# A helical minibinder against CheW

The site on the chemotaxis protein CheW from Thalassobaculum poses a mixed chemical problem. Its strands expose valine and isoleucine side chains among aspartates, glutamates and backbone groups, so a binder has to cover a greasy surface without leaving the polar atoms beside it unpartnered. All structures and changes in binding described here come from computation, and none has been checked by experiment.

Target sequence: MNALTPQASDTGNAMTLADVVQFVTVKVGKQSFGIPVLDVEDIIGPQPVTRVPLSLPVIRGSLNLRGRIVTAVDLRTRLSMPKSESDHHMNVVVEYKGDLYSLVVDEVGDVLNIHDASIDPHPATMSAKLREVSNGIHKLDGELLVLLDVSEILTF

Starting binder, 66 residues: SEEERIEFIIRFAVIYNRIIKRLRVRGESEEEYREFLRRIERYREEAGNDPELYIRLMEEYLEELQ

Predicted complex (target, then binder):
Amino acid sequence: MNALTPQASDTGNAMTLADVVQFVTVKVGKQSFGIPVLDVEDIIGPQPVTRVPLSLPVIRGSLNLRGRIVTAVDLRTRLSMPKSESDHHMNVVVEYKGDLYSLVVDEVGDVLNIHDASIDPHPATMSAKLREVSNGIHKLDGELLVLLDVSEILTF
Amino acid sequence: SEEERIEFIIRFAVIYNRIIKRLRVRGESEEEYREFLRRIERYREEAGNDPELYIRLMEEYLEELQ
Repeated sequence: MNALTPQASDTGNAMTLADVVQFVTVKVGKQSFGIPVLDVEDIIGPQPVTRVPLSLPVIRGSLNLRGRIVTAVDLRTRLSMPKSESDHHMNVVVEYKGDLYSLVVDEVGDVLNIHDASIDPHPATMSAKLREVSNGIHKLDGELLVLLDVSEILTF
Repeated sequence: SEEERIEFIIRFAVIYNRIIKRLRVRGESEEEYREFLRRIERYREEAGNDPELYIRLMEEYLEELQ
């Protein structure tokens, strides 16, 4: 039954390697997050940001990336976290509905390969704010990695 | 291509993280961290649309640190 022996019956190793969900990890405050690599257009260092008058508080402003306008989103404000006293940050650029956004984070970390089966549901103790922007969590060495949903982050 | 973009994102995150870890092991100051950020920007400008050159510049910086 060749047509019905789908490519999904290829070896589990091949599907695991080709189909693993890859996340770039980031830190915002004390919380670690995963951003799906497929959603990431670029990762860049700090950029001059032009303030947008009358924008929502979560909007840091806009920046120019190779001639394109990128809207900078302050994740600390989006998640109701305290402001950082440090000006250290990185920009994780994502595309959403045809526009570019920068998710402003404190640090970029490792890339992890996470199988769908190892994505856990939200714990009962997780805040509503984090639950709102997440598809689940992944347990990592005594902490929880909150797996971000870019569309939910950018719906404010 | 999408595959090339994804490969670059992964390679960049890996090398970025290795540099950060090396700076922390060295006990580097805020000034050295800011120098790293200035280098990222300078390497990006130098590389232009050449992601392989960008990664190579980052790898060379990592070697300078050890």

The binder has three helices. Helix 1 lays I6, I9 and I10 against a patch that includes the target's V37, V40, I43 and V111, while R5 and N17 reach the target's E41 and D110. Helix 2 runs past the target's loop residues P46, D87 and H88. Each round modifies the current lead, the best design up to that point, and every substitution is on the binder.

## The hydrophobic patch and its acidic edge

Round 1 combines I6→V, A13→L and Y54→R, and relative to the starting design it makes the predicted interaction much stronger. A13 only grazes the target, whereas leucine rests against the target's V24, I43, V108 and V111, apparently filling spare room. Y54 on helix 3 has no lasting contact, but arginine forms a salt bridge with the target's D42 and a hydrogen bond to the backbone of I43. V6 keeps the target's V37 and lets go of L38.

Elsewhere, the binder's E41 gains a hydrogen bond to the target's G45 backbone, while the binder's K21, R24 and R44 lose their salt bridges. Positions 13 and 54 are the likeliest contributors, though their shares cannot be separated. All three substitutions pass into the current lead.

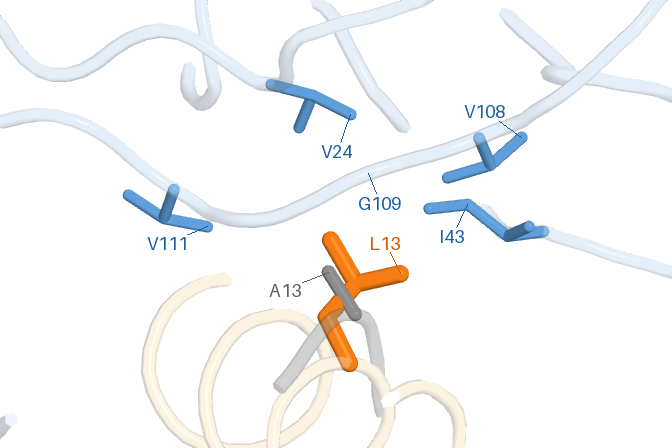
A13→L beside the target's V24, I43, V108 and V111, with the old side chain gray, the new one orange and target residues blue. In every panel, a dashed line is a polar contact in that particular model; only those that persist from model to model count as bonds in the text.

Round 2 tries R5→I with I9→L, and benchmarked against the current lead, the variant ranks far lower for predicted binding. It has no reliable placement on the target. R5 normally pairs with the target's E41 and donates hydrogen bonds to the backbone of L38 and V40, which isoleucine's side chain cannot do. Leucine also changes the branching where I9 meets the target's V40, D42 and I43, so either substitution could be responsible.

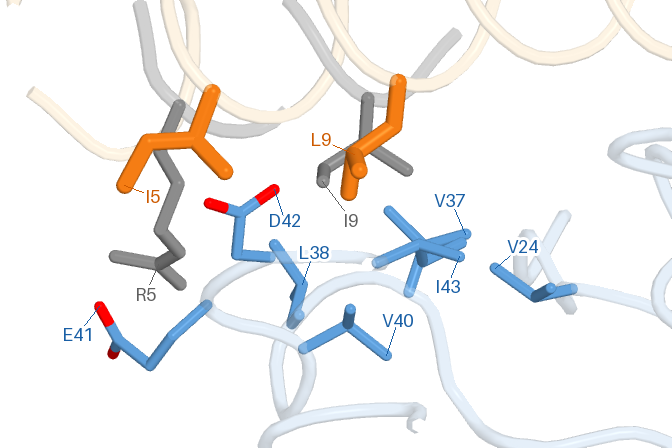
R5→I and I9→L near the target's V37, L38, V40, E41, D42 and I43.

In round 3, the variant with R5→Y and I40→V is predicted to bind much worse. Again the complex is too uncertain for new contacts to be read. Tyrosine lacks the charge that suits the target's E41, and valine shortens a side chain that touches the target's M90. Losing R5 is common to both rounds, which is suggestive but does not isolate it.

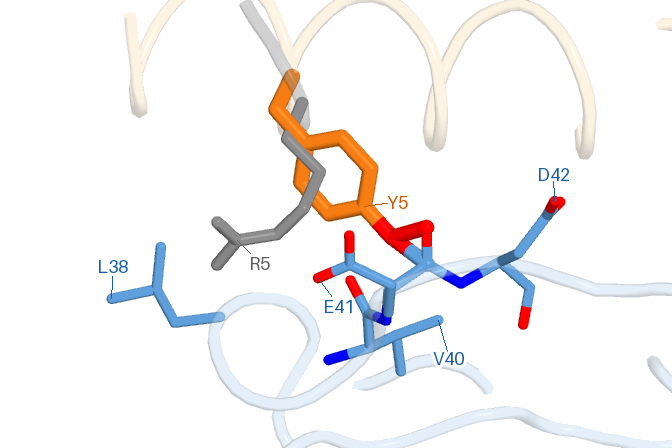
R5→Y with the target's L38, V40, E41 and D42.

## Packing along the target's strands

Round 4 makes I40→F alone, and its computed effect is to reduce binding. The ring keeps the target's M90 and additionally reaches I44 and G45. The contacts do not explain the loss, although the bulkier side chain may fit awkwardly there.

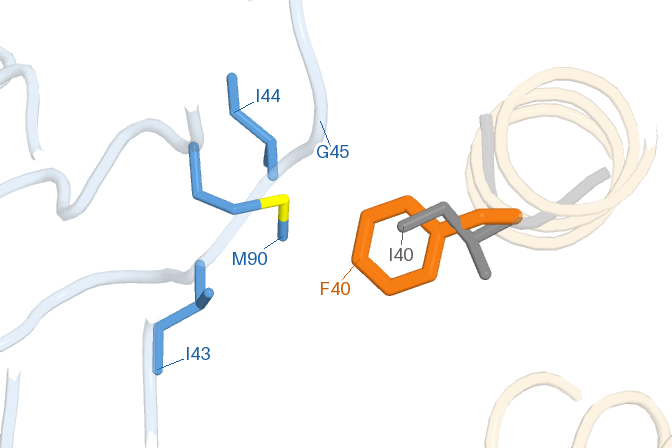
I40→F among the target's I43, I44, G45 and M90.

With L13→F in round 5, the binder loses a great deal of predicted affinity. Phenylalanine touches the same target residues as leucine, plus G109. On helix 2, however, I40 leaves the target's M90 and the binder's E41 leaves the target's G45. A plausible reading is that the ring is too large and shifts the binder, so a longer list of neighbours need not mean a better fit.

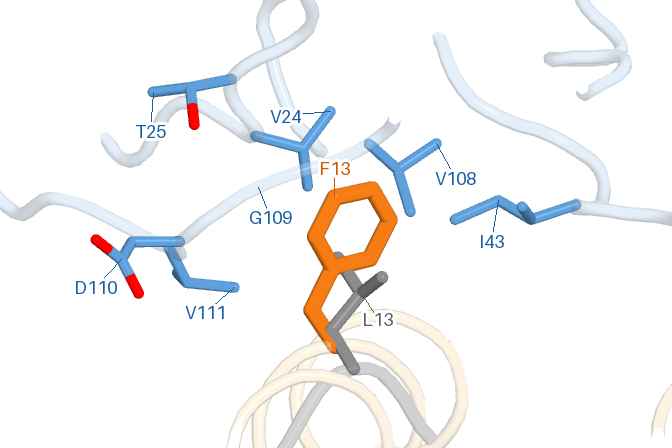
L13→F against the target's V24, I43 and V108 through V111.

Round 6 introduces N17→T, which makes the modelled interaction much weaker than the current lead's. Threonine still hydrogen-bonds to the target's D110, but asparagine's bond to the G109 backbone is gone. The binder's I10 and L13 also lose the target's V111 and V108, respectively. The longer amide seems to hold this stretch of helix in register by engaging backbone and side chain together.

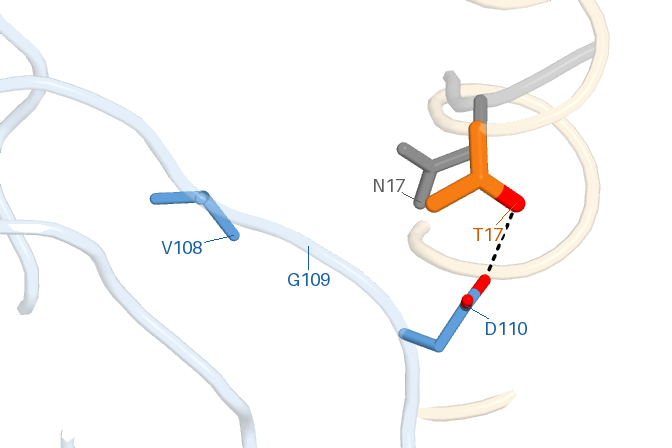
N17→T beside the target's V108, G109 and D110.

In round 7, F8→V ranks below the current lead for computed binding. F8 merely brushes the target's D42, and valine has no persistent contact. Yet L13 loses the target's V108 and the binder's E41 loses the target's G45, so the ring may matter indirectly, by supporting the binder's own helices.

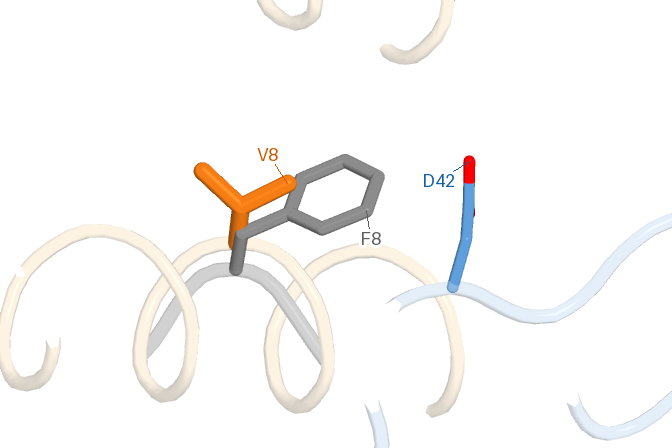
F8→V near the target's D42.

## The patch centre and its polar surroundings

Round 8 pairs L13→F with R54→Y, and this variant is expected to bind far worse. No dependable complex emerges. Tyrosine cannot reproduce arginine's salt bridge with the target's D42, but L13→F already carries a large predicted penalty alone, so this says little about position 54.

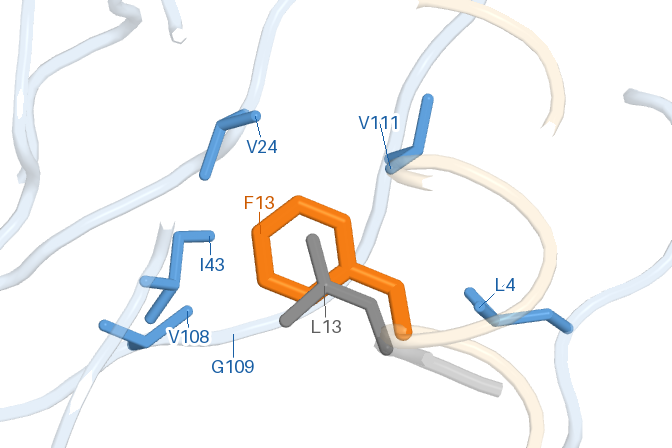
L13→F with the target's V24, I43, V108, G109 and V111.

Round 9 brings N17→D and R34→A, whose joint effect is to cut predicted binding sharply. Aspartate gives up the hydrogen bonds to the target's G109 and D110 and puts a negative charge next to D110. Alanine loses R34's salt bridge with the target's D87 and only skims H88. Both changes look unsuited to an acidic surface, and the cost cannot be divided between them.

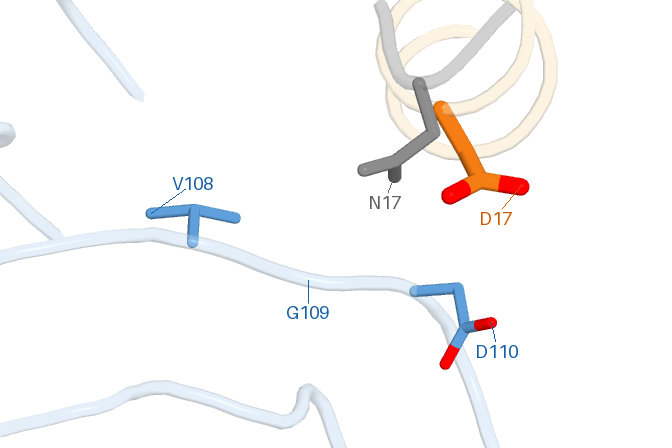
N17→D next to the target's V108, G109 and D110.

With I9→H and R44→Y in round 10, the binder loses much of its computed affinity. Its position on the target becomes uncertain. Histidine brings a polar ring to where I9 covers the target's V40 and I43. R44 lies against the target's I44 and close to the like charge of R66, but any relief from removing that repulsion does not rescue the pair.

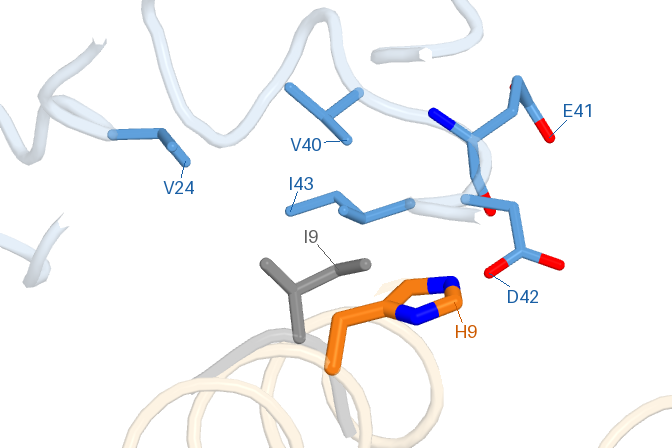
I9→H, overlaid on the earlier design's pose, with the target's V24 and V40 through I43.

Round 11 substitutes E41→L and R54→V, making the predicted interaction far weaker. No convincing binding mode remains. In the current lead, the binder's E41 hydrogen-bonds to the target's G45 backbone and Q47, while R54 engages D42 and I43. Hydrocarbon side chains can supply none of these polar links.

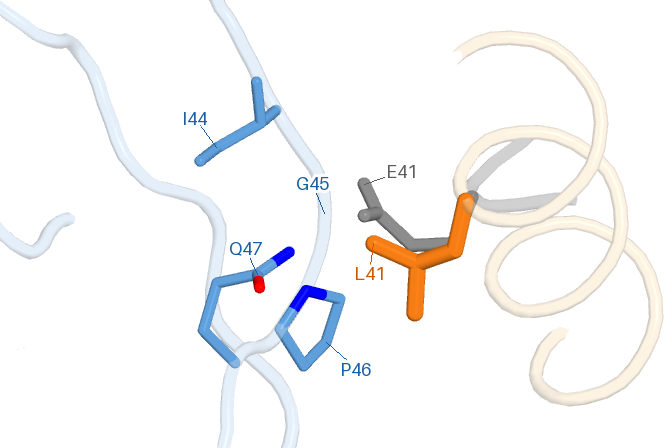
E41→L, overlaid on the earlier design's pose, with the target's I44, G45, P46 and Q47.

Round 12 combines I19→K, F36→R and R54→Y, and the variant ranks far below the current lead for modelled binding. It too lacks a trustworthy placement. Neither I19 nor F36 holds a contact with the target, so charges there may disturb the binder's fold, adding to the loss of R54's bridge to the target's D42.

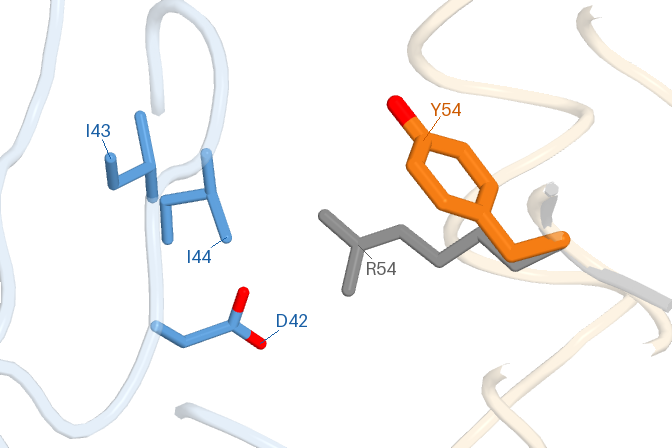
R54→Y, overlaid on the earlier design's pose, with the target's D42, I43 and I44.

In round 13, E41→D with R54→Y is predicted to bind much worse. The docking is again unresolved. Aspartate keeps the charge but may be too short to reach the target's G45 and Q47. Every replacement of R54 so far accompanies a large predicted loss, which argues for arginine, although it is never replaced on its own.

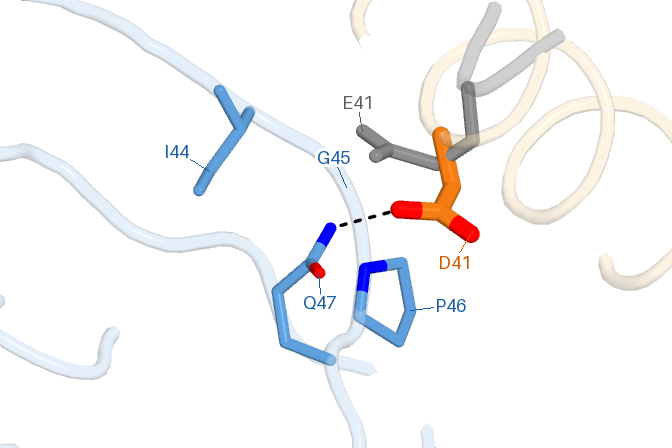
E41→D beside the target's I44, G45, P46 and Q47.

## Helix 1, on and off the contact face

Round 14 makes I20→R, and its predicted effect is to improve binding. Neither side chain keeps a contact with the target. Nearby, the binder's R24 regains its salt bridge with the target's E107, while the binder's E41 releases the target's G45, so that contact is evidently dispensable in the model. Extra positive charge near an acidic site may help, but the contacts leave the cause open. R20 joins the current lead.

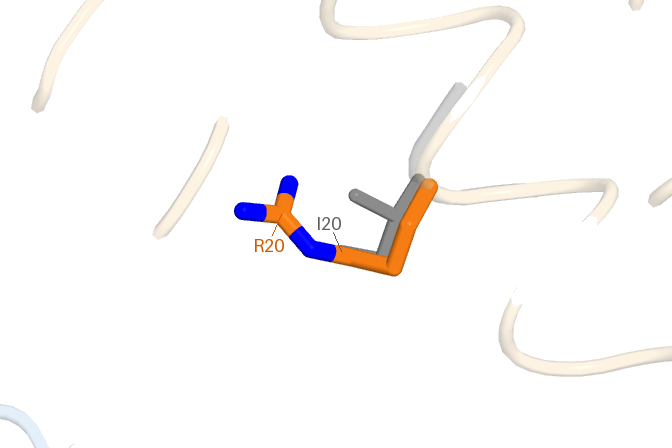
I20→R, with no target residue close enough to be drawn.

With V14→A in round 15, the binder roughly keeps its predicted affinity. Neither residue engages the target, and the changes elsewhere may offset each other, as I9 picks up the target's V37 and L13 loses V111. The current lead retains V14.

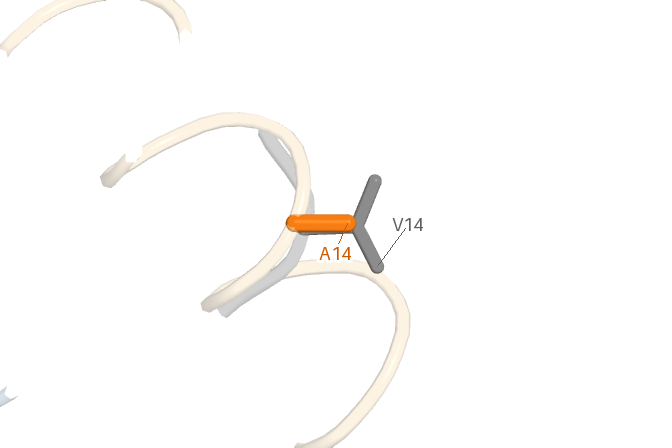
V14→A, with no target residue within drawing range.

Round 16 tries R5→T, which makes the computed interaction weaker. Threonine still touches the target's E41, but the salt bridge and the hydrogen bonds to the L38 and V40 backbone disappear. This isolates position 5 and suggests that arginine's reach and charge both serve the site, consistent with rounds 2 and 3.

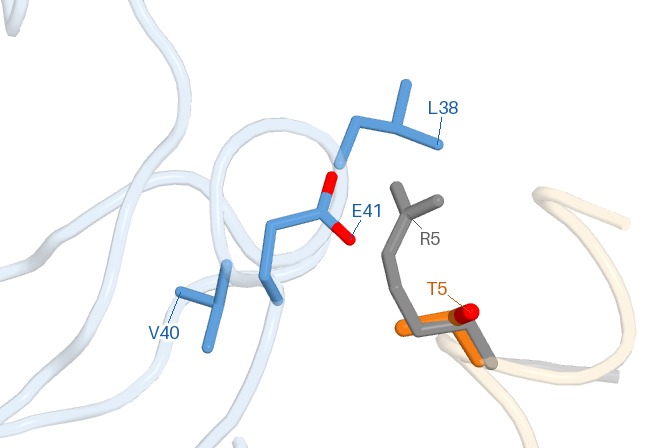
R5→T with the target's L38, V40 and E41.

In round 17, L13→K with R34→H ranks far lower than the current lead for predicted binding. No credible complex is obtained. Lysine would put a charge among the target's V24, I43, V108 and V111, where shedding water should be costly. Histidine may also disturb R34's hydrogen bond and packing with the target's H88, its partner in this lead.

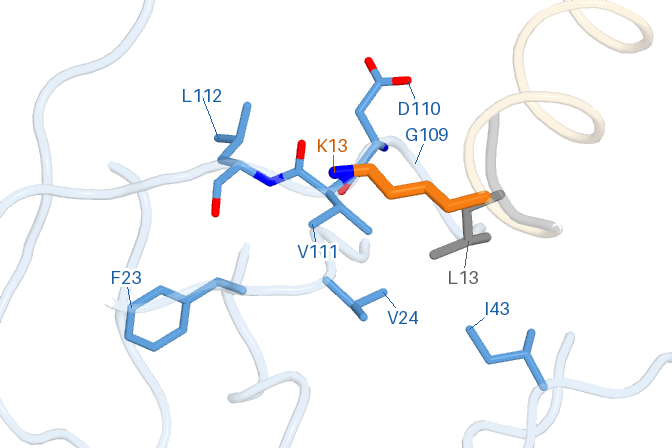
L13→K, overlaid on the earlier design's pose, with the target's V24, I43 and G109 through L112.

## The rim at the target's L38 and P46

Round 18 combines E2→R and L37→F, and the variant is predicted to bind better. R2 rests on the target's L38 as glutamate does, but reverses a charge near an acidic surface. F37 keeps the target's P46 and exchanges H88 for M90, a natural partner for an aromatic ring. The gain comes even though F12 loses the target's I43, L13 trades V111 for D110, and R24 loses E107. Neither substitution can be credited alone, and both are kept.

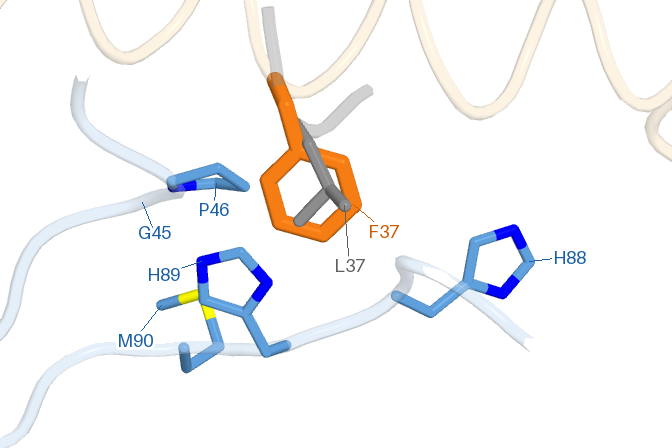
L37→F among the target's G45, P46, H88, H89 and M90.

## The assembled interface

The round 18 design is the best overall, carrying E2→R, I6→V, A13→L, I20→R, L37→F and Y54→R. Its modelled interface is confident, and it is predicted to bind far better than the start.

Final binder: SREERVEFIIRFLVIYNRIRKRLRVRGESEEEYREFFRRIERYREEAGNDPELRIRLMEEYLEELQ

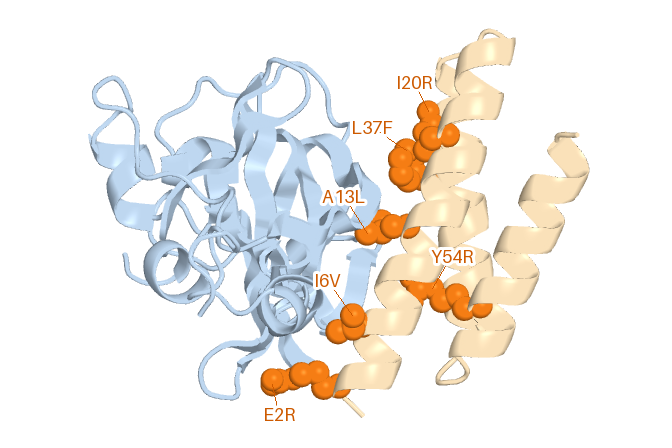
The final complex, with the target pale blue, the binder pale orange and side chains that differ from the start as orange spheres.

The predictions favor an aliphatic centre on helix 1, with binder positions 6, 9, 10 and 13 covering the target's V24, V37, V40, I43, V108 and V111. Leucine suits position 13. On helix 2, the best design uses phenylalanine at 37 against the target's P46 and M90, while isoleucine is preferred to phenylalanine at 40.

Around that centre, they favor polar side chains that engage both an acid and the adjacent backbone: R5 at the target's E41 and V40, N17 at D110 and G109 and, on less direct evidence, R54 at D42 and I43. Arginine is also favored at 20, without a direct contact. They disfavor extra bulk at 13 or 40, shorter side chains at 5 or 17, and trimming F8. Charge inside the hydrophobic patch and an acid facing the target's D110 also look best avoided, though each appears only alongside another substitution.